# Side-Chain Changes at the Interface of a Minibinder with a UPF0175 Family Protein

The binder covers a surface of the target made of helical segments and the loop between them, where aromatic and aliphatic side chains lie among charged ones. The target is a UPF0175 family protein from the Terrabacteria group, and the starting design is a helical minibinder of 89 residues.

Target sequence: MPLTLDLPPEVVAAYGDRLERKALEGLLLQLVQEGRLSVAKAGSLLGLTRLEAIRWYTSYGFHFPNWDKEEWAREVAFVEAEAAKSTTP

Starting design: MSLYEELDELEKRAEEAAKKGNKEMYEVSYVVGLVKNLVKFREESKKAFPKILKVYKKLAEELKALYKGDDEISEFLDELFEIIKKLEQ

Predicted structure:
Amino acid sequence: MPLTLDLPPEVVAAYGDRLERKALEGLLLQLVQEGRLSVAKAGSLLGLTRLEAIRWYTSYGFHFPNWDKEEWAREVAFVEAEAAKSTTP
Amino acid sequence: MSLYEELDELEKRAEEAAKKGNKEMYEVSYVVGLVKNLVKFREESKKAFPKILKVYKKLAEELKALYKGDDEISEFLDELFEIIKKLEQ
């Protein structure tokens, strides 16, 4: 679903041609900080490999978040889904 | 000292190195943090533990290859690999 924002001119001027990309990055970072999205998933939405997502996230000065059980469950599900291609339980 | 405590110490040392100027150490600290978090949730993830450990080991290997000219990064990742070897047993 497309989103239209009415942004102040100084915000628009700060990023120019990169505004839409930076807006997406900012929203994804917020979702990660809220524990609602993993770094791995945020990187995927940005077209990054998992390692590139780690480099992207840490470039903002963020550290590994202490995961709670819900966040850990998302990581387990991600790895299990990738592994299911060729393994049995 | 437990493997969790070794990982915690290594994570903090990598973060300190990043603060002192080797900013790529934030990426090392993050990957160490992933392994630390895997150990934290070992009982919740007993079946998936070997698969997840393998994923994190591969991330560390990719990071070492990316920064192969950085002796400090290589030394930290070698310490991580020794801990991973113990976890694989």

All structures and outcomes here come from computation, and no affinity has been measured. Edits always refer to the binder, whose second helix provides most of the contacts. Each variant is built on the best design so far and compared with it.

## 1. S45D, A48E and Y56I

Our calculations indicate that S45D, A48E and Y56I together strongly disfavor complex formation. Asp45 keeps the serine's hydrogen bond to target Trp72. Glu48 reaches target Val76 but brings a negative charge close to target Glu80, whose salt bridge with binder Lys51 disappears. Ile56 loses the tyrosine's hydrogen bond and packing with target Glu75. Both the repulsion and the lost contacts plausibly contribute.

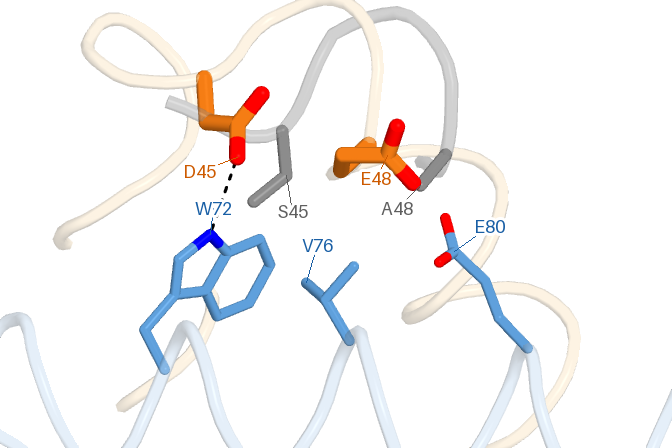
S45D and A48E beside target Trp72, Val76 and Glu80, with old side chains gray, new ones orange and target residues blue. These views use one predicted model apiece and draw its polar contacts as dashes; only those that persist from model to model count as bonds in the text.

## 2. E15D, E44R and E62L

If E15D, E44R and E62L are tested together, the variant should come out far behind the starting design. It cannot be placed reliably on the target, so only the old contacts offer clues. Binder Glu15 hydrogen-bonds to target His63, Glu44 pairs with target Lys69, and Glu62 only grazes target Leu51. Arginine at 44 would turn an attraction into a likely repulsion.

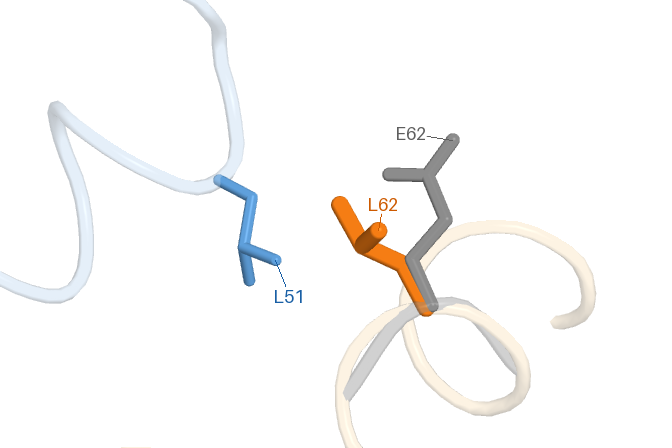
E62L near target Leu51, with the variant laid onto the earlier design's pose.

## 3. E11R, Y30K and Y56L

Where E11R, Y30K and Y56L are made, predicted affinity falls steeply, and no dependable complex emerges. Binder Glu11 is peripheral, but Tyr30 fills a largely nonpolar pocket formed by target Val39, Ile54, Tyr57, Thr58, Phe64 and Pro65. Lysine would bring an unpaired charge there, while Leu56 cannot hydrogen-bond to target Glu75.

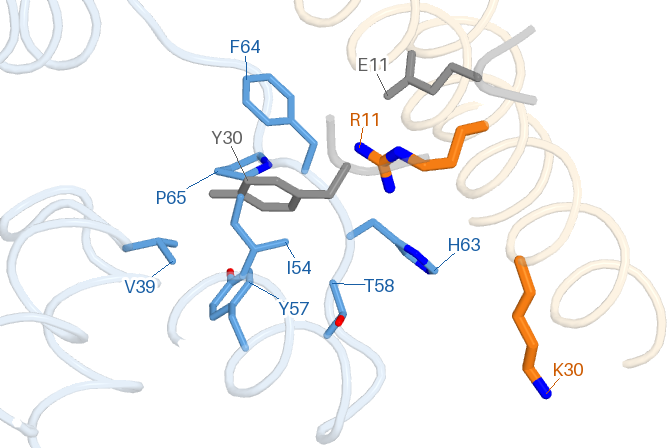
Y30K and E11R, laid onto the earlier pose, with target Val39, Ile54, Tyr57, Thr58, Phe64 and Pro65.

## 4. Y26W, E44D and K51A

The binder with Y26W, E44D and K51A should bind about as avidly as the starting design. Trp26 rests against target Thr58 and His63, as the tyrosine does. The shorter Asp44 hardly reaches target Lys69, and Ala51 gives up the salt bridge to target Glu80. Neither ion pair appears essential, perhaps because water competes for exposed charges. The edits are not kept.

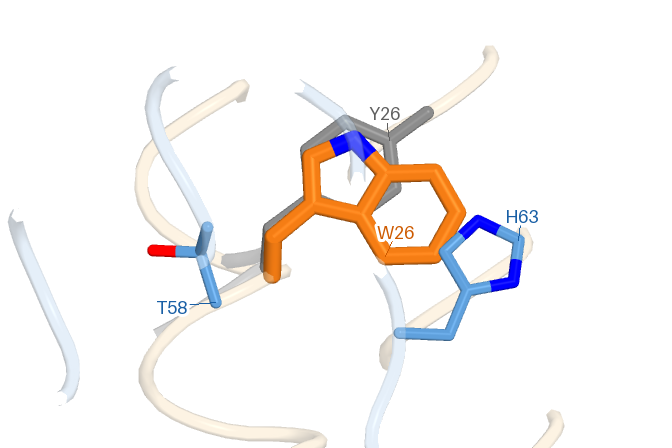
Y26W beside target Thr58 and His63.

## 5. Y30N, I52Y and L59G

Here Y30N, I52Y and L59G lower predicted binding sharply, leaving the binder's position uncertain. Asparagine is small and polar for the pocket around binder Tyr30. Tyrosine may crowd the space that Ile52 occupies against target Trp72, Val76 and Val79. Glycine removes the side chain that meets target Arg50 and Leu51, and it tends to destabilize helices.

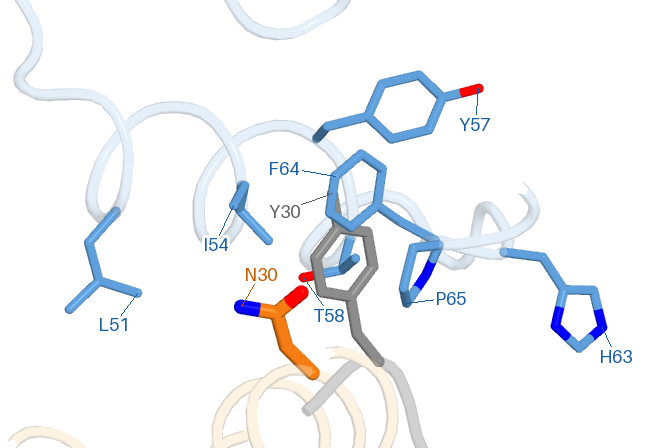
Y30N among target Leu51, Ile54, Tyr57, Thr58, Phe64 and Pro65.

## 6. Y30F, L38F and F41I

The model suggests that Y30F, L38F and F41I greatly weaken the interface. Phe30 retains the tyrosine's contacts except target Pro65, and Phe38, like the leucine, touches target Trp72. The larger change is at binder position 41, where phenylalanine spans target Trp67, Asp68, Lys69 and Trp72 but isoleucine reaches only Trp72. The salt bridges to target Lys69 and Glu80 also vanish.

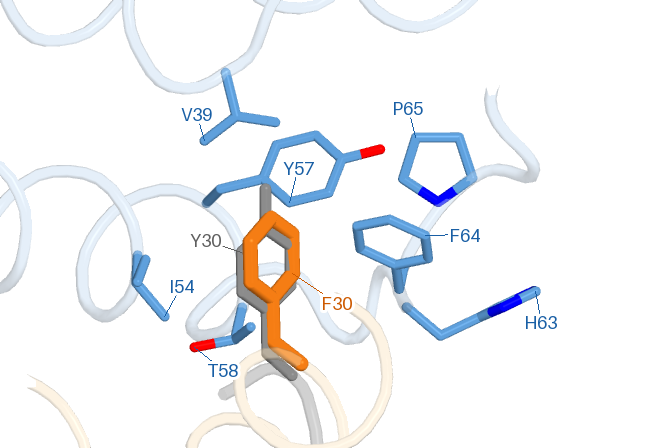
Y30F among target Val39, Ile54, Tyr57, Thr58, Phe64 and Pro65.

## 7. E11R, F41I and L63I

Calculations indicate that E11R, F41I and L63I strongly disfavor the complex. Arg11 gains contact with target Phe64, and Ile63 preserves the leucine's contact with target Leu51. Ile41 again reaches only target Trp72, while binder Lys40 loses its hydrogen bond to the backbone of target Trp67. The recurrence suggests that a flat ring at 41 helps hold the target's loop.

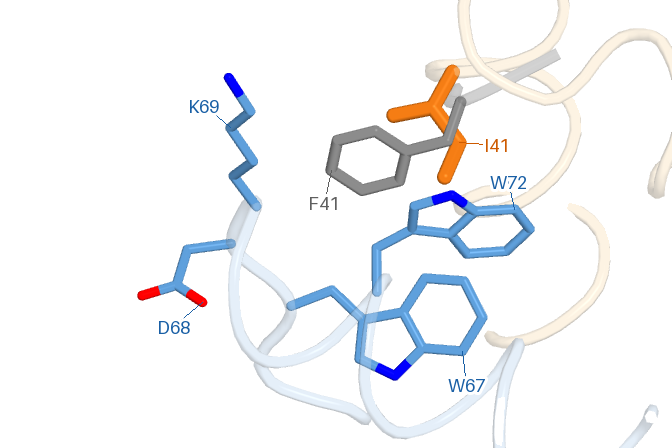
F41I beside target Trp67, Asp68, Lys69 and Trp72.

## 8. Y26L, N37S and L59T

If Y26L, N37S and L59T are tested, the variant should come out ahead of the starting design. Leu26 keeps target Thr58 and His63 and adds Gly61. Ser37 retains the asparagine's contacts with target Phe64, Trp67 and Trp72, while Thr59 meets target Arg50 and Leu51 more lightly than leucine. Binder Val55 now reaches target Arg50, and Tyr56 reaches target Trp72. Smaller side chains may let the helix settle more snugly. All three edits are carried forward in the best design so far.

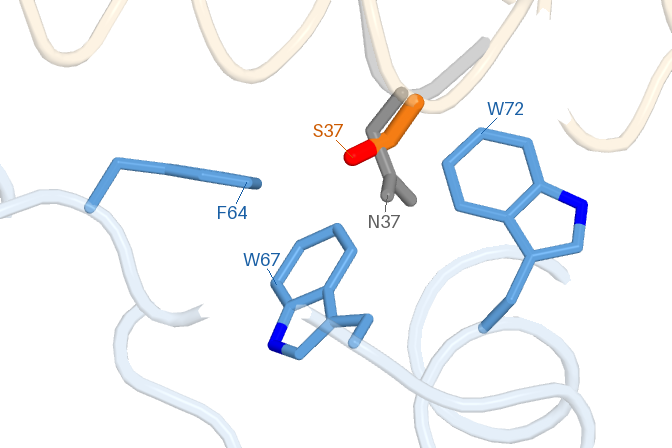
N37S beside target Phe64, Trp67 and Trp72.

## 9. E15Q, E27A and Y30K

Where E15Q, E27A and Y30K are made, computed affinity drops far below that of variant 8. Gln15 touches target His63 without the glutamate's hydrogen bond. Ala27 loses the salt bridge to target Arg55, although binder Glu24 forms one instead. Lys30 keeps only target Ile54 and Phe64 from the tyrosine's pocket, making the missing ring a likely cause.

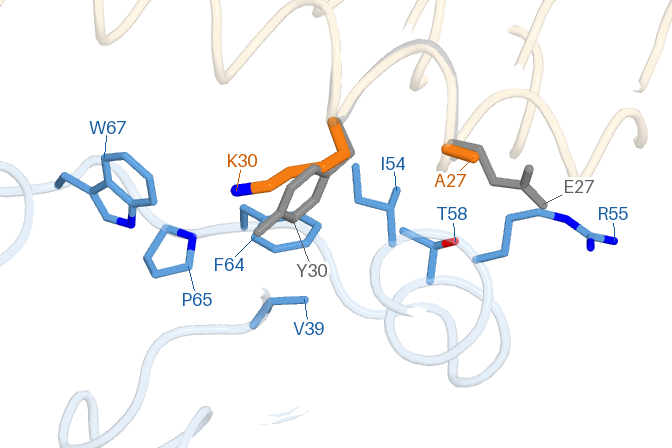
Y30K and E27A with target Val39, Ile54, Arg55, Thr58, Phe64 and Pro65.

## 10. L34A, F41Y and E44Q

The binder with L34A, F41Y and E44Q should bind less avidly than the best design so far. Ala34 keeps target Phe64 but loses Trp67. Tyr41 exchanges packing against target Trp67 for hydrogen bonds to the backbone of Trp67 and Lys69, and neutral Gln44 gives up the salt bridge to Lys69. The new polar contacts seem not to repay these losses.

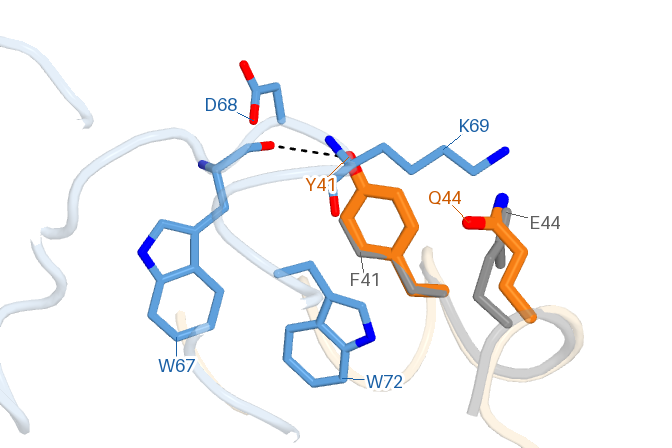
F41Y and E44Q beside target Trp67, Asp68, Lys69 and Trp72.

## 11. L34M, S45N and Y56L

Here L34M, S45N and Y56L substantially lower predicted binding. Met34 trades target Trp67 for Glu75, while Asn45 preserves the hydrogen bond to target Trp72. Leu56 makes no lasting contact where tyrosine engages target Trp72 and Glu75. As with Ile56, an aliphatic side chain appears to lack the necessary reach and hydroxyl group.

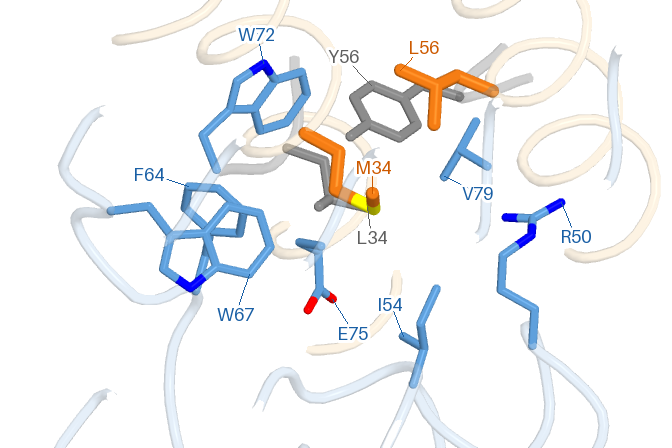
L34M and Y56L with target Phe64, Trp67, Trp72 and Glu75.

## 12. V31R, S45Y and V55F

According to the model, V31R, S45Y and V55F weaken the interface severely. Arg31, like the valine, only brushes target Ile54. Tyr45 lies against target Trp72 and Val76 but loses the serine's hydrogen bond, and Phe55 leaves target Arg50 for Val79 and Glu82. Binder Phe41 loses target Trp67 and Ile52 loses target Trp72, suggesting that the added bulk disturbs existing packing.

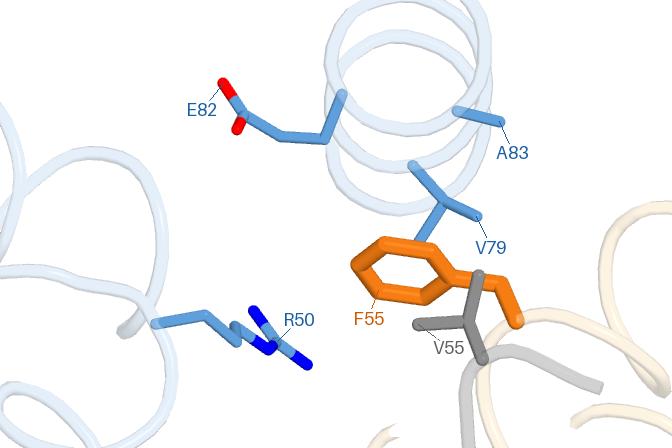
V55F with target Arg50, Val79, Glu82 and Ala83.

## 13. G33L, L34F and S37I

Our calculations indicate that G33L, L34F and S37I markedly disfavor association. Leu33, like the glycine, scarcely meets target Phe64. Phe34 adds target Ile54 to the leucine's contacts, but Ile37 loses target Phe64. Binder Tyr30 also loses target Val39 and Pro65, so these larger residues may lift it partly out of its pocket.

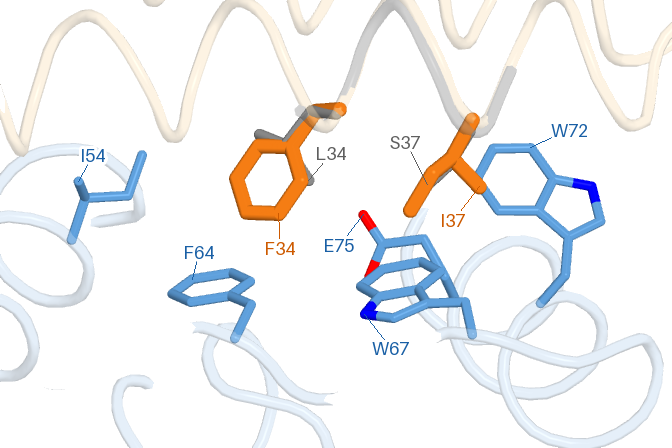
L34F and S37I with target Ile54, Phe64, Trp67 and Trp72.

## 14. E11D, G33L and L63E

If E11D, G33L and L63E are tested, the variant should fall far behind the best design so far. Its docking is unresolved. Binder Glu11 and Gly33 both lie at the edge of target Phe64, where leucine at 33 may lack room. Glu63 would set a charge against target Leu51 in place of a nonpolar contact.

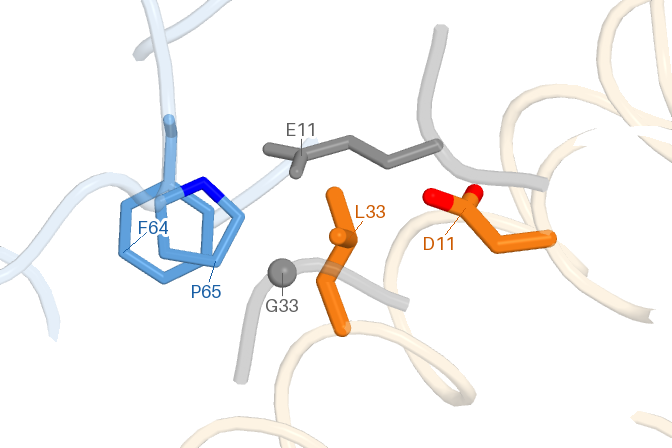
G33L and E11D near target Phe64 and Pro65.

## 15. E27R, F41M and Y67L

Where E27R, F41M and Y67L are made, predicted affinity declines sharply, without a trustworthy bound arrangement. Arg27 would face target Arg55, replacing a salt bridge with like charges. Met41 is hydrophobic but lacks the ring that spans target Trp67 to Trp72. Binder Tyr67 only skims target Arg55, so its replacement probably matters less at the interface.

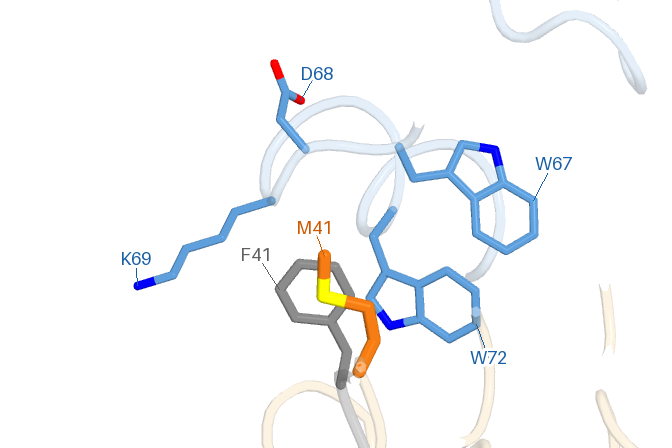
F41M beside target Trp67, Asp68, Lys69 and Trp72.

## 16. E15Q, Y30F and K51L

The binder with E15Q, Y30F and K51L should bind more avidly than the best design so far. Gln15 stays against target His63 without the hydrogen bond, and Phe30 keeps every pocket contact of the tyrosine, suggesting that the hydroxyl is dispensable. Leu51 exchanges the salt bridge for packing against target Val79, Glu80 and Ala83. That added nonpolar contact may explain the gain, although no variant isolates it. All three edits are carried forward.

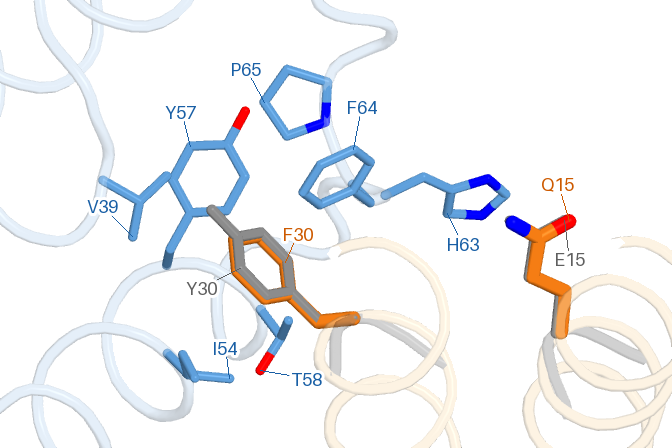
Y30F and E15Q with target Val39, Ile54, Tyr57, Thr58, His63, Phe64 and Pro65.

## 17. Q15R, L26A and G33S

Here Q15R, L26A and G33S keep predicted binding roughly level with variant 16. Arg15 maintains contact with target His63. Ala26 keeps target Thr58 but loses Gly61 and His63, while Ser33 gains a firmer contact with target Phe64. This edge of the site seems tolerant, though small gains and losses could be cancelling. The edits are not kept.

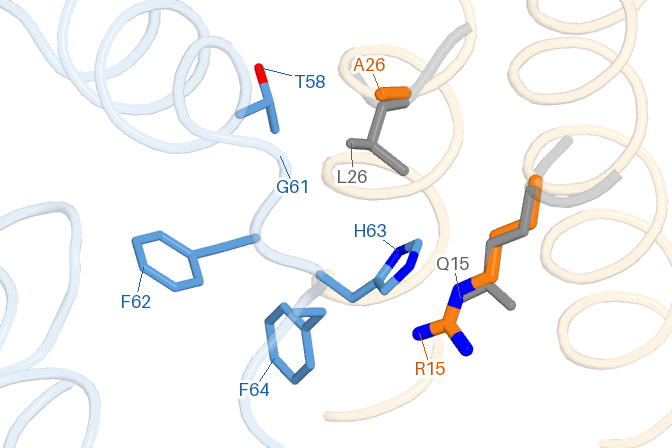
L26A and Q15R with target Thr58, Gly61, Phe62, His63 and Phe64.

## 18. F30I, A48G and I52S

The model suggests that F30I, A48G and I52S greatly weaken the interface, and it finds no convincing placement. Branched Ile30 probably cannot fill the pocket as a ring does. Ser52 removes nonpolar bulk from target Trp72, Val76 and Val79. Binder Ala48 hardly contacts the target, but glycine there may loosen the helix.

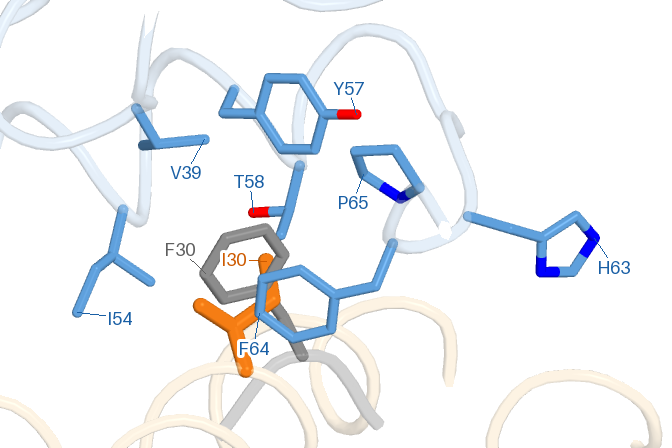
F30I among target Val39, Ile54, Tyr57, Thr58, Phe64 and Pro65.

## 19. E11W, S37M and K40D

Calculations indicate that E11W, S37M and K40D disfavor complex formation. Trp11 remains marginal to target Phe64, and Met37 adds target Trp67 to the serine's contacts. Asp40 loses the lysine's light touch on target Asn66 and Trp67. Binder Phe41 loses target Trp67, and Glu44 its salt bridge, perhaps because methionine crowds the target's loop or aspartate repels its Asp68.

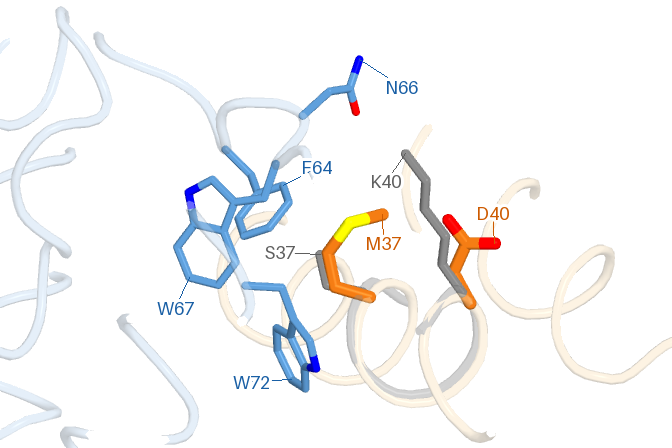
S37M and K40D beside target Phe64, Asn66, Trp67 and Trp72.

## What the target asks of a binder

The best design overall is variant 16, which carries E15Q, Y26L, Y30F, N37S, K51L and L59T. Its interface is modelled with confidence, and it is predicted to bind far better than the starting design.

Final design: MSLYEELDELEKRAQEAAKKGNKEMLEVSFVVGLVKSLVKFREESKKAFPLILKVYKKTAEELKALYKGDDEISEFLDELFEIIKKLEQ

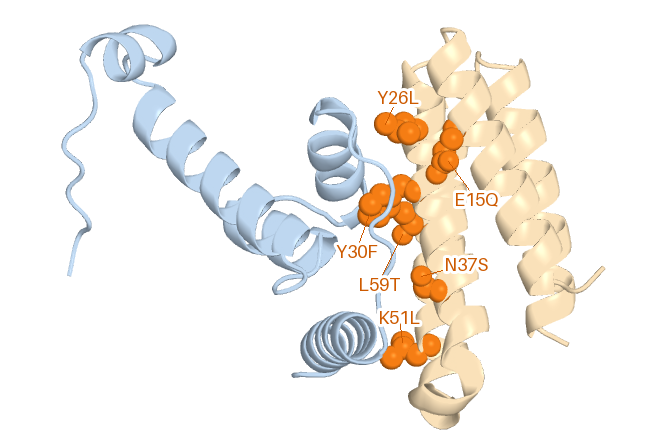
The final complex, with the target pale blue, the binder pale orange and side chains that differ from the start as orange spheres.

Because edits always come in groups, preferences at single positions remain inferences. The predictions favor three aromatic anchors on the binder: phenylalanine or tyrosine at 30 in the pocket around target Ile54 and Phe64, phenylalanine at 41 across target Trp67 to Trp72, and tyrosine at 56 bonded to target Glu75. Aliphatic residues support them, with Leu34 against target Phe64 and Trp67, Ile52 against target Trp72, Val76 and Val79, and Leu51 against target Val79 and Ala83.

The predictions also favor small residues at binder positions 33, 37 and 45, and an acid at 27 facing target Arg55, while position 26 accepts a range of sizes. They argue against removing the aromatic anchors, adding bulk along the middle of the second helix, and placing like charges opposite target Arg55, Lys69 or Glu80.